# Nanobody Side Chains on a Head-to-Tail Stopper Protein

The target is the head-to-tail stopper from *Mycobacterium* sp. 852014-52144_SCH5372336, and the sequence shown may be one domain of it.

Target sequence: MQLGDQTVTFVTITEGPPDRNGYPTQIRTETDVHGCLFRPIDVDEKAGLFEIATEVWKATCPPEPVALAATAAGEVKHVGLTYQIIGGVQPFYDLDGEIRHVAVVCRRQVG

Starting nanobody, numbered sequentially from its first residue: EVQLVESGGGVVQPGGSLRLSCVASRIDLSSLFVAWYRQTPGNQRDWLATIDPSGGARYADSVKGRFTVSRDNAKNTVYLQMNSLRPEDTALYYCRDLVTKYWGQGTLVTVSS

Modelled complex:
């Protein structure tokens, strides 16, 4: 069963080969996951100020390997915005011990 | 090329204990959801326990309090400690990586007097 019809792009960041000075590099890989539900779960609004509000969002997705492997080192993208993953993934299990859905909590990146 | 291999099965008397091992090759178990199942002839595999990447564990009611799942990241191994074994625990035991959904070959546990 499809949870929703939204696409969430998982950005996996891994260590690449060192550059010629020995510094680590990054490899950024994007993978689209369809059938997701992307919703805010906490909105942290700072009253009376022009500060940017911090929002917490939840992507609930089919249990695709990239979604199940997501960590706080990675990011998600949705509708042109990038979100930092916060915390580990949250699986939803059925009675046979299989994972039916996975949730990823994230915060919108400011800047 | 990723493989999960179960071991530690054997014959034990009722009330005894066994520790099963699930060893992974070419993948880091610390990032995976690993589950234990068992199967008797003519039946579907029954879920027993799951350990998640954070170390959180879940158990089926039938084994809660008797079985403990744990992980040793240094050895890339997940364990199932089975205590107070009963004849109805006789089965073929499997570990499973819930991400790739592959099954191991299984290890046989026989509980009989």
């Amino acid at each position: 069963m499809q949870l929703g019809d939204q696409t969430v792009t998982f950005v996996t960041i891994t260590e690449g080969p060192p550059d010629r000075n020995g510094y680590p590099t990054q490899i950024r890989t994007e993978t689209d996951v369809h059938g997701c539900l992307f919703r805010p779960i906490d909105v942290d609004e700072k009253a009376g100020l022009f500060e940017i509000a911090t929002e917490v969002w939840k992507a609930t997705c089919p249990p695709e390997p990239v979604a199940l492997a997501a960590t706080a080192a990675g990011e998600v993208k949705h509708v042109g915005l990038t979100y930092q993953i916060i915390g580990g993934v949250q699986p939803f299990y059925d009675l046979d011990g299989e994972i039916r859905h996975v949730a990823v909590v994230c915060r919108r990146q400011v800047g | 090329e990723v493989q999960l291999v179960e071991s530690g099965g054997g014959v034990v008397q009722p009330g005894g204990s066994l520790r099963l091992s699930c060893v992974a090759s070419r993948i880091d178990l610390s990032s995976l959801f690993v589950a234990w199942y068992r199967q008797t002839p003519g039946n579907q595999r029954d879920w027993l326990a799951t350990i998640d990447p954070s170390g959180g564990a879940r158990y089926a009611d039938s084994v809660k309090g008797r079985f403990t799942v744990s992980r040793d990241n240094a050895k890339n191994t997940v364990y199932l400690q089975m205590n107070s074994l009963r004849p109805e625990d006789t089965a073929l035991y499997y570990c499973r990586d819930l991400v790739t959904k592959y099954w191991g070959q299984g290890t046989l546990v026989t509980v009989s007097s």

Every structure and every outcome below was computed from predicted interfaces; nothing here has been measured.

## CDR3 at Ile99, with CDR1 and CDR2 alongside

**Trial 1.** The starting design was the first incumbent. Three mutations were made together: serine 31 to proline in CDR1, alanine 57 to leucine in CDR2, and leucine 98 to glutamine in CDR3. In the incumbent, the binder's Leu98 packed against the target's Ile99, while Ser31 and Ala57 had no steady contact with the target. The triple mutant was far inferior by the score, and the incumbent stayed. The model gave no dependable placement for the variant, so no new contacts can be read. Glutamine is polar where leucine met a greasy isoleucine, which may have contributed, but the three mutations were not separated.

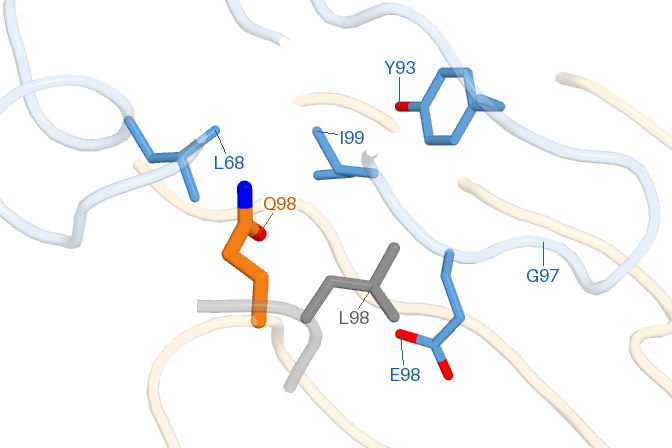
Close-up of leucine 98 to glutamine, with the variant laid onto the earlier design's pose: old side chain gray, new one orange, and target residues Leu68, Tyr93, Gly97, Glu98 and Ile99 blue. Throughout, dashed lines are the polar contacts of just the one model drawn; only those that persist from model to model count as bonds in the text.

**Trial 2.** Valine 34 to isoleucine was a single mutation in CDR1. Val34 had no steady contact with the target. By the score the variant was on a par with the incumbent, which was kept. Ile34 made no steady contact either. Both side chains are nonpolar and differ by one carbon, so a small effect away from the target is unsurprising.

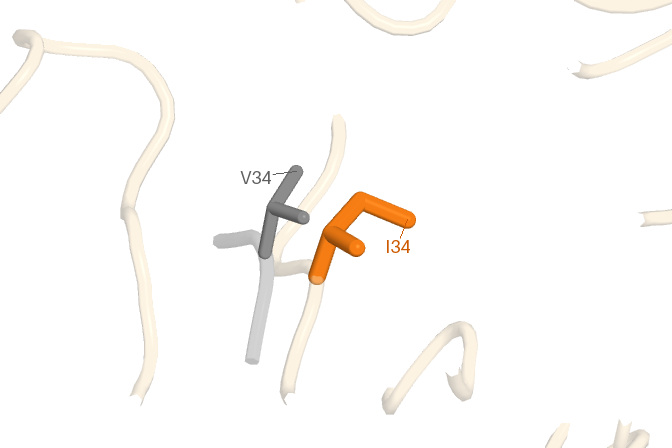
Close-up of valine 34 to isoleucine; no target residue is close enough to be drawn.

**Trial 3.** Three neighbors in CDR2 changed at once: glycine 55 to aspartate, glycine 56 to asparagine, and alanine 57 to leucine. None of the three original residues touched the target steadily. The modelled interface neither improved nor deteriorated to any real degree, and the incumbent stayed. The new Asp55, Asn56 and Leu57 also remained out of steady contact. This stretch of CDR2 probably lies too far from the target for its side chains to matter much, even when a charge and a larger greasy group are introduced.

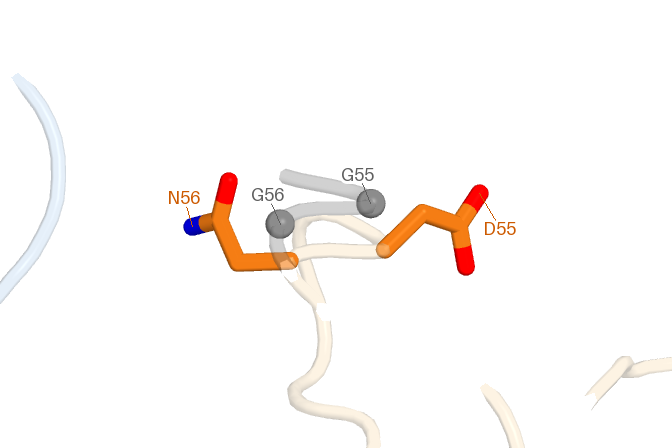
Close-up of glycine 55 to aspartate and glycine 56 to asparagine; no target residue is close enough to be drawn.

**Trial 4.** Leucine 98 to tryptophan changed one CDR3 residue, the one that packed on the target's Ile99. Tryptophan is also largely nonpolar, but much bulkier. The modelled interface deteriorated greatly, and the incumbent was retained. No trustworthy pose came out for Trp98. Since greasiness was largely kept, size is the likelier problem: the space beside Ile99 may not accommodate a large aromatic ring system.

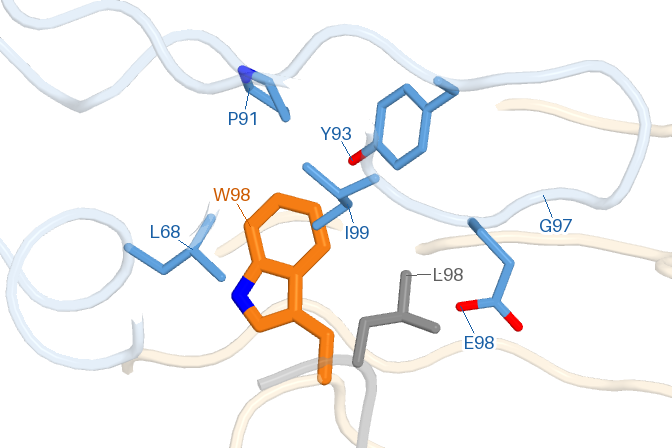
Close-up of leucine 98 to tryptophan, with the variant laid onto the earlier design's pose, near target residues Leu68, Pro91, Tyr93, Gly97, Glu98 and Ile99.

**Trial 5.** Aspartate 28 to threonine, in CDR1, removed a negative charge. Asp28 had no steady contact with the target. The variant scored about level with the incumbent, which was not replaced. Thr28 made no steady contact either, so the charge at this position seems to have had little bearing on the predicted interface.

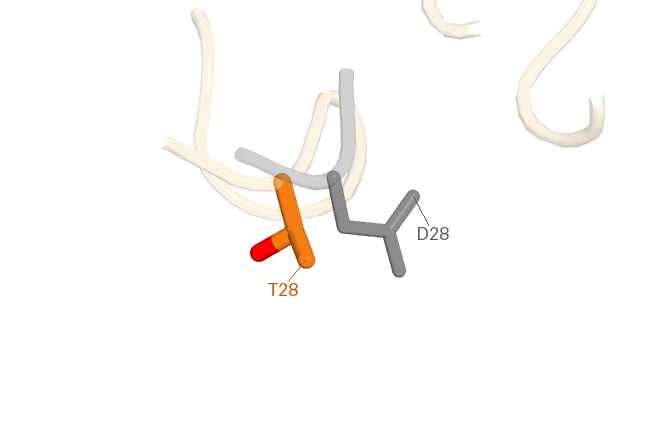
Close-up of aspartate 28 to threonine; no target residue is close enough to be drawn.

**Trial 6.** This trial combined leucine 29 to isoleucine in CDR1 with leucine 98 to asparagine and threonine 100 to asparagine in CDR3. Of the three original residues, only Leu98 had a steady contact, its packing on the target's Ile99. By the score the variant was inferior by a wide margin, and the incumbent held. The binder could not be placed with confidence. Asparagine is smaller than leucine and polar, so lost nonpolar packing at Ile99 is a plausible cause, though the other two mutations cannot be excluded.

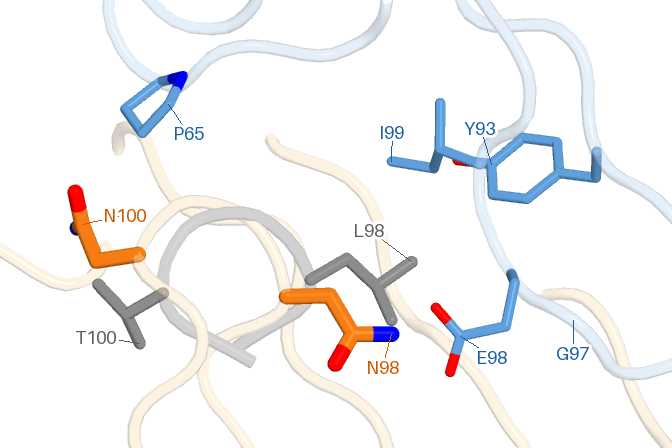
Close-up of leucine 98 to asparagine and threonine 100 to asparagine, near target residues Pro65, Tyr93, Gly97, Glu98 and Ile99.

## Tyr93, Glu98 and the Pro65–Leu68 patch

**Trial 7.** Three contacting residues were mutated together: arginine 58 to lysine in CDR2, and arginine 96 to glutamine and valine 99 to threonine in CDR3. Arg58 packed on the target's Tyr93, Arg96 formed a salt bridge with its Glu98, and Val99 packed on its Pro65 and Leu68. The variant proved far inferior by the score, so the incumbent remained. Its pose was too uncertain to show which contacts survived. One change is clear from chemistry alone: glutamine carries no charge and cannot form a salt bridge with Glu98. How much of the fall this explains is unknown.

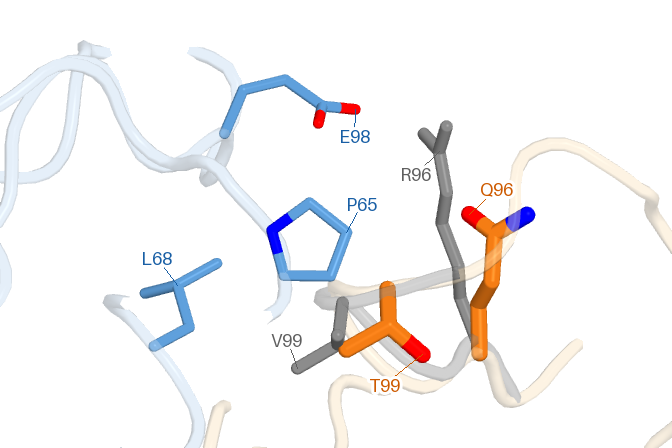
Close-up of valine 99 to threonine and arginine 96 to glutamine, with the variant laid onto the earlier design's pose, near target residues Pro65, Leu68 and Glu98.

**Trial 8.** Leucine 98 to tyrosine was tested alone, again replacing the residue that packed on the target's Ile99. Tyrosine is smaller than tryptophan but still larger than leucine, and it carries a hydroxyl group. The modelled interface was much the poorer for it, and the incumbent stayed. Tyr98 had no reliable placement. As with tryptophan, an aromatic ring appears to be a poor substitute for leucine here, probably because of its bulk.

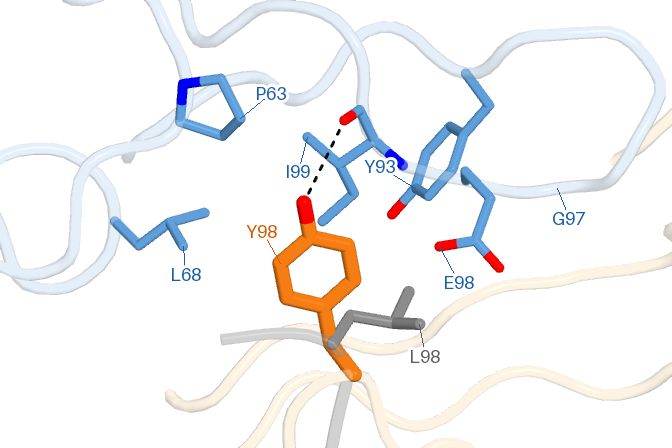
Close-up of leucine 98 to tyrosine, near target residues Pro63, Leu68, Tyr93, Gly97, Glu98 and Ile99.

**Trial 9.** Leucine 29 to isoleucine and valine 34 to isoleucine, both in CDR1, were joined by leucine 98 to lysine in CDR3. Leu29 and Val34 lacked steady target contacts; Leu98 had its packing on Ile99. The result was a large deterioration in the modelled interface, and the incumbent was kept. Once more no firm pose emerged. Valine 34 to isoleucine had been neutral alone in trial 2, so suspicion falls more on the other two mutations. Lysine would put a positive charge beside a nonpolar isoleucine, a likely mismatch.

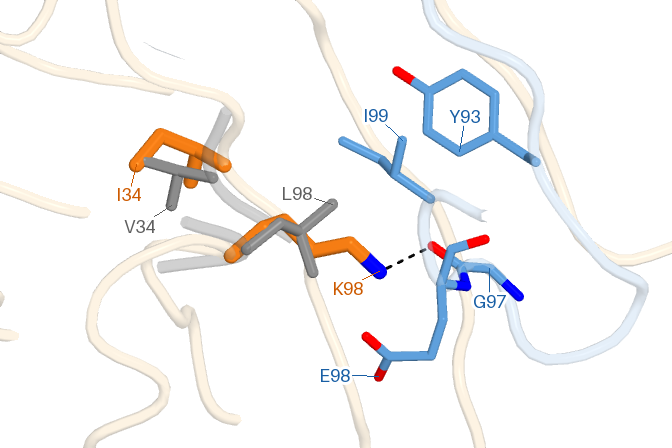
Close-up of leucine 98 to lysine and valine 34 to isoleucine, near target residues Tyr93, Gly97, Glu98 and Ile99.

**Trial 10.** Aspartate 52 to tyrosine in CDR2 came with leucine 98 to tyrosine and valine 99 to serine in CDR3. Asp52 had no steady contact, Leu98 packed on the target's Ile99, and Val99 on its Pro65 and Leu68. The score put this variant far below the incumbent, which stayed. The model could not settle on a pose. Leucine 98 to tyrosine had already brought a large fall by itself in trial 8, so it may account for much of this one; the separate effects of Tyr52 and Ser99 remain unknown.

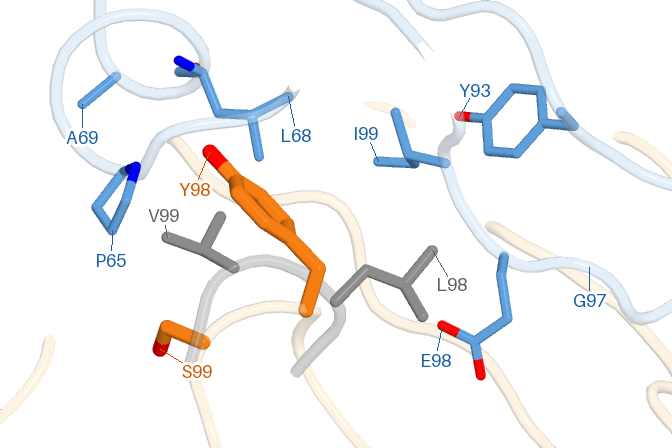
Close-up of leucine 98 to tyrosine and valine 99 to serine, with the variant laid onto the earlier design's pose, near target residues Pro65, Leu68, Ala69, Tyr93, Gly97, Glu98 and Ile99.

**Trial 11.** Arginine 58 to histidine was a single mutation in CDR2. Arg58 packed on the ring of the target's Tyr93. The variant was greatly inferior by the score, and the incumbent held its place. His58 received no confident placement. Histidine has a ring of its own but is shorter than arginine and usually uncharged near neutral pH, so it may not replace arginine's long, charged side chain at Tyr93.

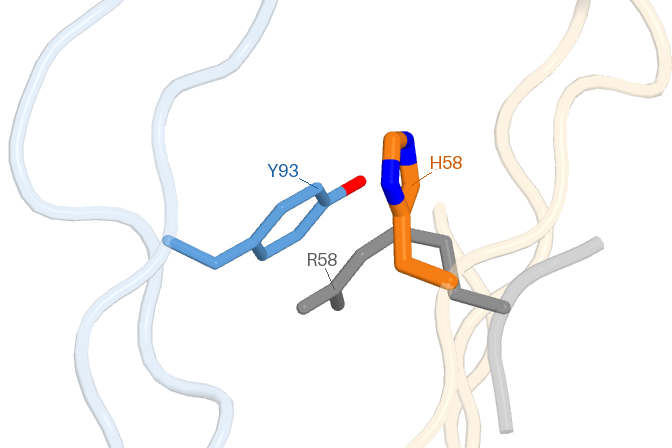
Close-up of arginine 58 to histidine, near target residue Tyr93.

## CDR1 and CDR3 together

**Trial 12.** Aspartate 28 to threonine and serine 31 to leucine in CDR1 were combined with alanine 57 to glycine in CDR2. None of the original residues had a steady contact with the target. The variant was far superior by the score and became the new incumbent, so all three mutations were carried forward. Thr28, Leu31 and Gly57 still made no steady contacts themselves. The gains appeared elsewhere: the binder's Leu32 now packed on the target's Ala69, and Arg96 packed on Glu98 as well as keeping its salt bridge. Aspartate 28 to threonine had been neutral alone, but the contacts do not show which mutation, or which combination, produced the improvement.

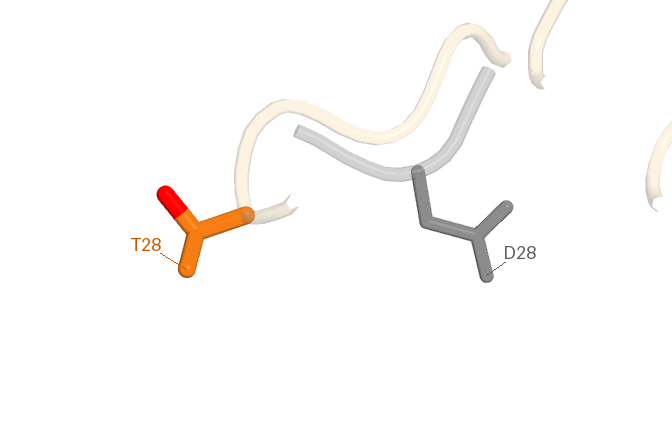
Close-up of aspartate 28 to threonine, with the old binder laid onto the new pose; no target residue is close enough to be drawn.

**Trial 13.** Valine 99 to threonine was now made alone, in CDR3 of the new incumbent. Val99 packed on the target's Pro65 and Leu68. The score barely distinguished the two designs, and the incumbent stayed. Thr99 packed on the same two residues. Threonine is close to valine in size, which probably let it fill the same space despite its hydroxyl group. This also makes the mutation a less likely culprit in trial 7, although the background there was different.

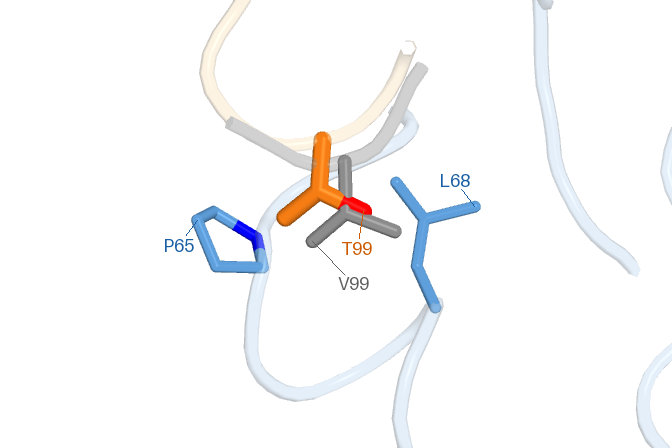
Close-up of valine 99 to threonine, near target residues Pro65 and Leu68.

**Trial 14.** Leucine 32 to isoleucine in CDR1 was combined with leucine 98 to asparagine and lysine 101 to serine in CDR3. Leu32 packed on the target's Ala69, Leu98 on its Ile99, and Lys101 had only a marginal contact with Glu98. The modelled interface deteriorated severely, leaving the incumbent in place. No pose could be relied on. Asparagine at 98 again exchanged a nonpolar side chain for a polar one and is a reasonable suspect, but the trial does not isolate it.

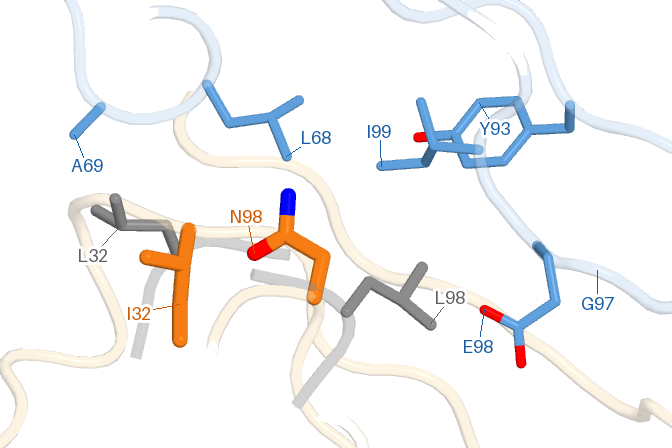
Close-up of leucine 98 to asparagine and leucine 32 to isoleucine, with the variant laid onto the earlier design's pose, near target residues Leu68, Ala69, Tyr93, Gly97, Glu98 and Ile99.

**Trial 15.** Phenylalanine 33 to tyrosine in CDR1 was made with arginine 96 to lysine and valine 99 to isoleucine in CDR3. Phe33 packed on the target's Val89, Pro91 and Ile99; Arg96 both packed on and formed a salt bridge with Glu98; Val99 packed on Pro65 and Leu68. The variant was inferior by the score, plainly but not drastically, and the incumbent was kept. Here the contacts could be read. Tyr33 kept Pro91 and Ile99, lost Val89 and picked up Leu68. Lys96 kept the salt bridge but not the packing, and Ile99 of the binder kept both of its partners. The lost contacts at 33 and 96 may explain the decline, in unknown shares.

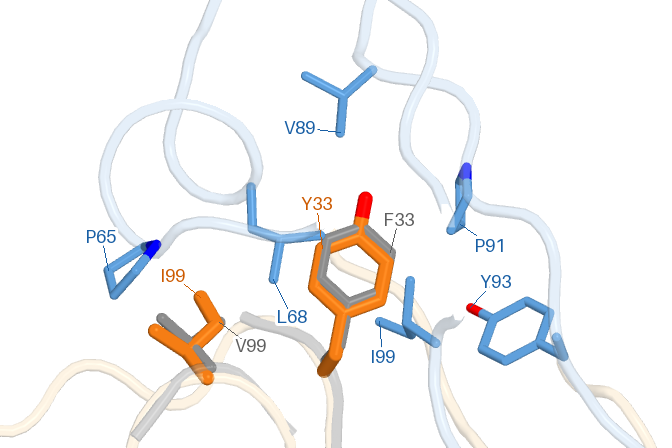
Close-up of phenylalanine 33 to tyrosine and valine 99 to isoleucine, near target residues Pro65, Leu68, Val89, Pro91, Tyr93 and Ile99.

**Trial 16.** Threonine 100 to arginine was a single mutation in CDR3. Thr100 had no steady contact with the target. The modelled interface improved clearly, and the variant became the incumbent, with Arg100 carried forward. Arg100 packed on the target's Pro65, beside the area already covered by Val99. Arginine's much longer side chain probably allowed a contact that threonine was too short to make.

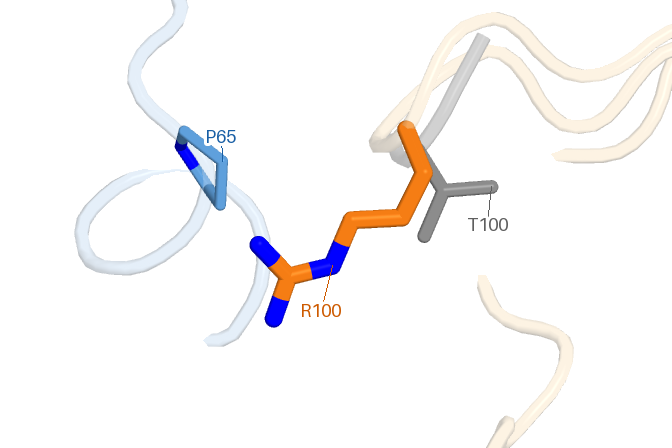
Close-up of threonine 100 to arginine, near target residue Pro65.

## The assembled interface

The overall best was the design from trial 16. It carried aspartate 28 to threonine, serine 31 to leucine, alanine 57 to glycine and threonine 100 to arginine, and was predicted to be far superior to the starting design, with a confidently modelled interface.

Final nanobody: EVQLVESGGGVVQPGGSLRLSCVASRITLSLLFVAWYRQTPGNQRDWLATIDPSGGGRYADSVKGRFTVSRDNAKNTVYLQMNSLRPEDTALYYCRDLVRKYWGQGTLVTVSS

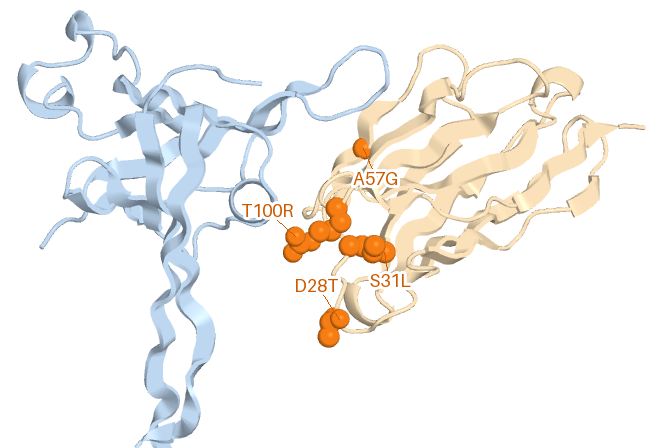
The whole final complex, with the target pale blue, the binder pale orange, and the side chains that differ from the start shown as orange spheres.

## What this target wants from a binder

The predictions favor a nonpolar center with charged side chains around it. Leucine at 98, against the target's Ile99, is the firmest lesson: tryptophan and tyrosine each brought a large fall alone, and every combination containing glutamine, asparagine, lysine or tyrosine there fell just as heavily. A medium-sized, nonpolar side chain is favored, and bulky aromatic or polar ones are best avoided.

Position 99 needs a compact side chain against Pro65 and Leu68. Valine and threonine were nearly interchangeable in the later background; isoleucine kept the contacts, but its own effect on the score was not isolated. Phenylalanine at 33 covers Val89, Pro91, Ile99 and, in the final model, Leu68; tyrosine was tried only in company, so the preference for phenylalanine is tentative.

Arginine is favored at 58, against Tyr93, where histidine alone did badly. At 96, a positive charge suits Glu98, and arginine may be better than lysine because it also packs there, though no trial separated the two. Arginine at 100 adds a contact with Pro65 and improved the prediction by itself.

Tyr37, whose side chain hydrogen-bonds to the backbone of Asp96, Trp47, which packs on Asp96 and Gly97, and Thr50, which packs on Tyr93, were never varied. Keeping them is prudent, not proven.

Residues without direct contacts deserve care too. Threonine 28, leucine 31 and glycine 57 together accompanied a large predicted gain, including Leu32's packing on Ala69, yet their separate roles remain open.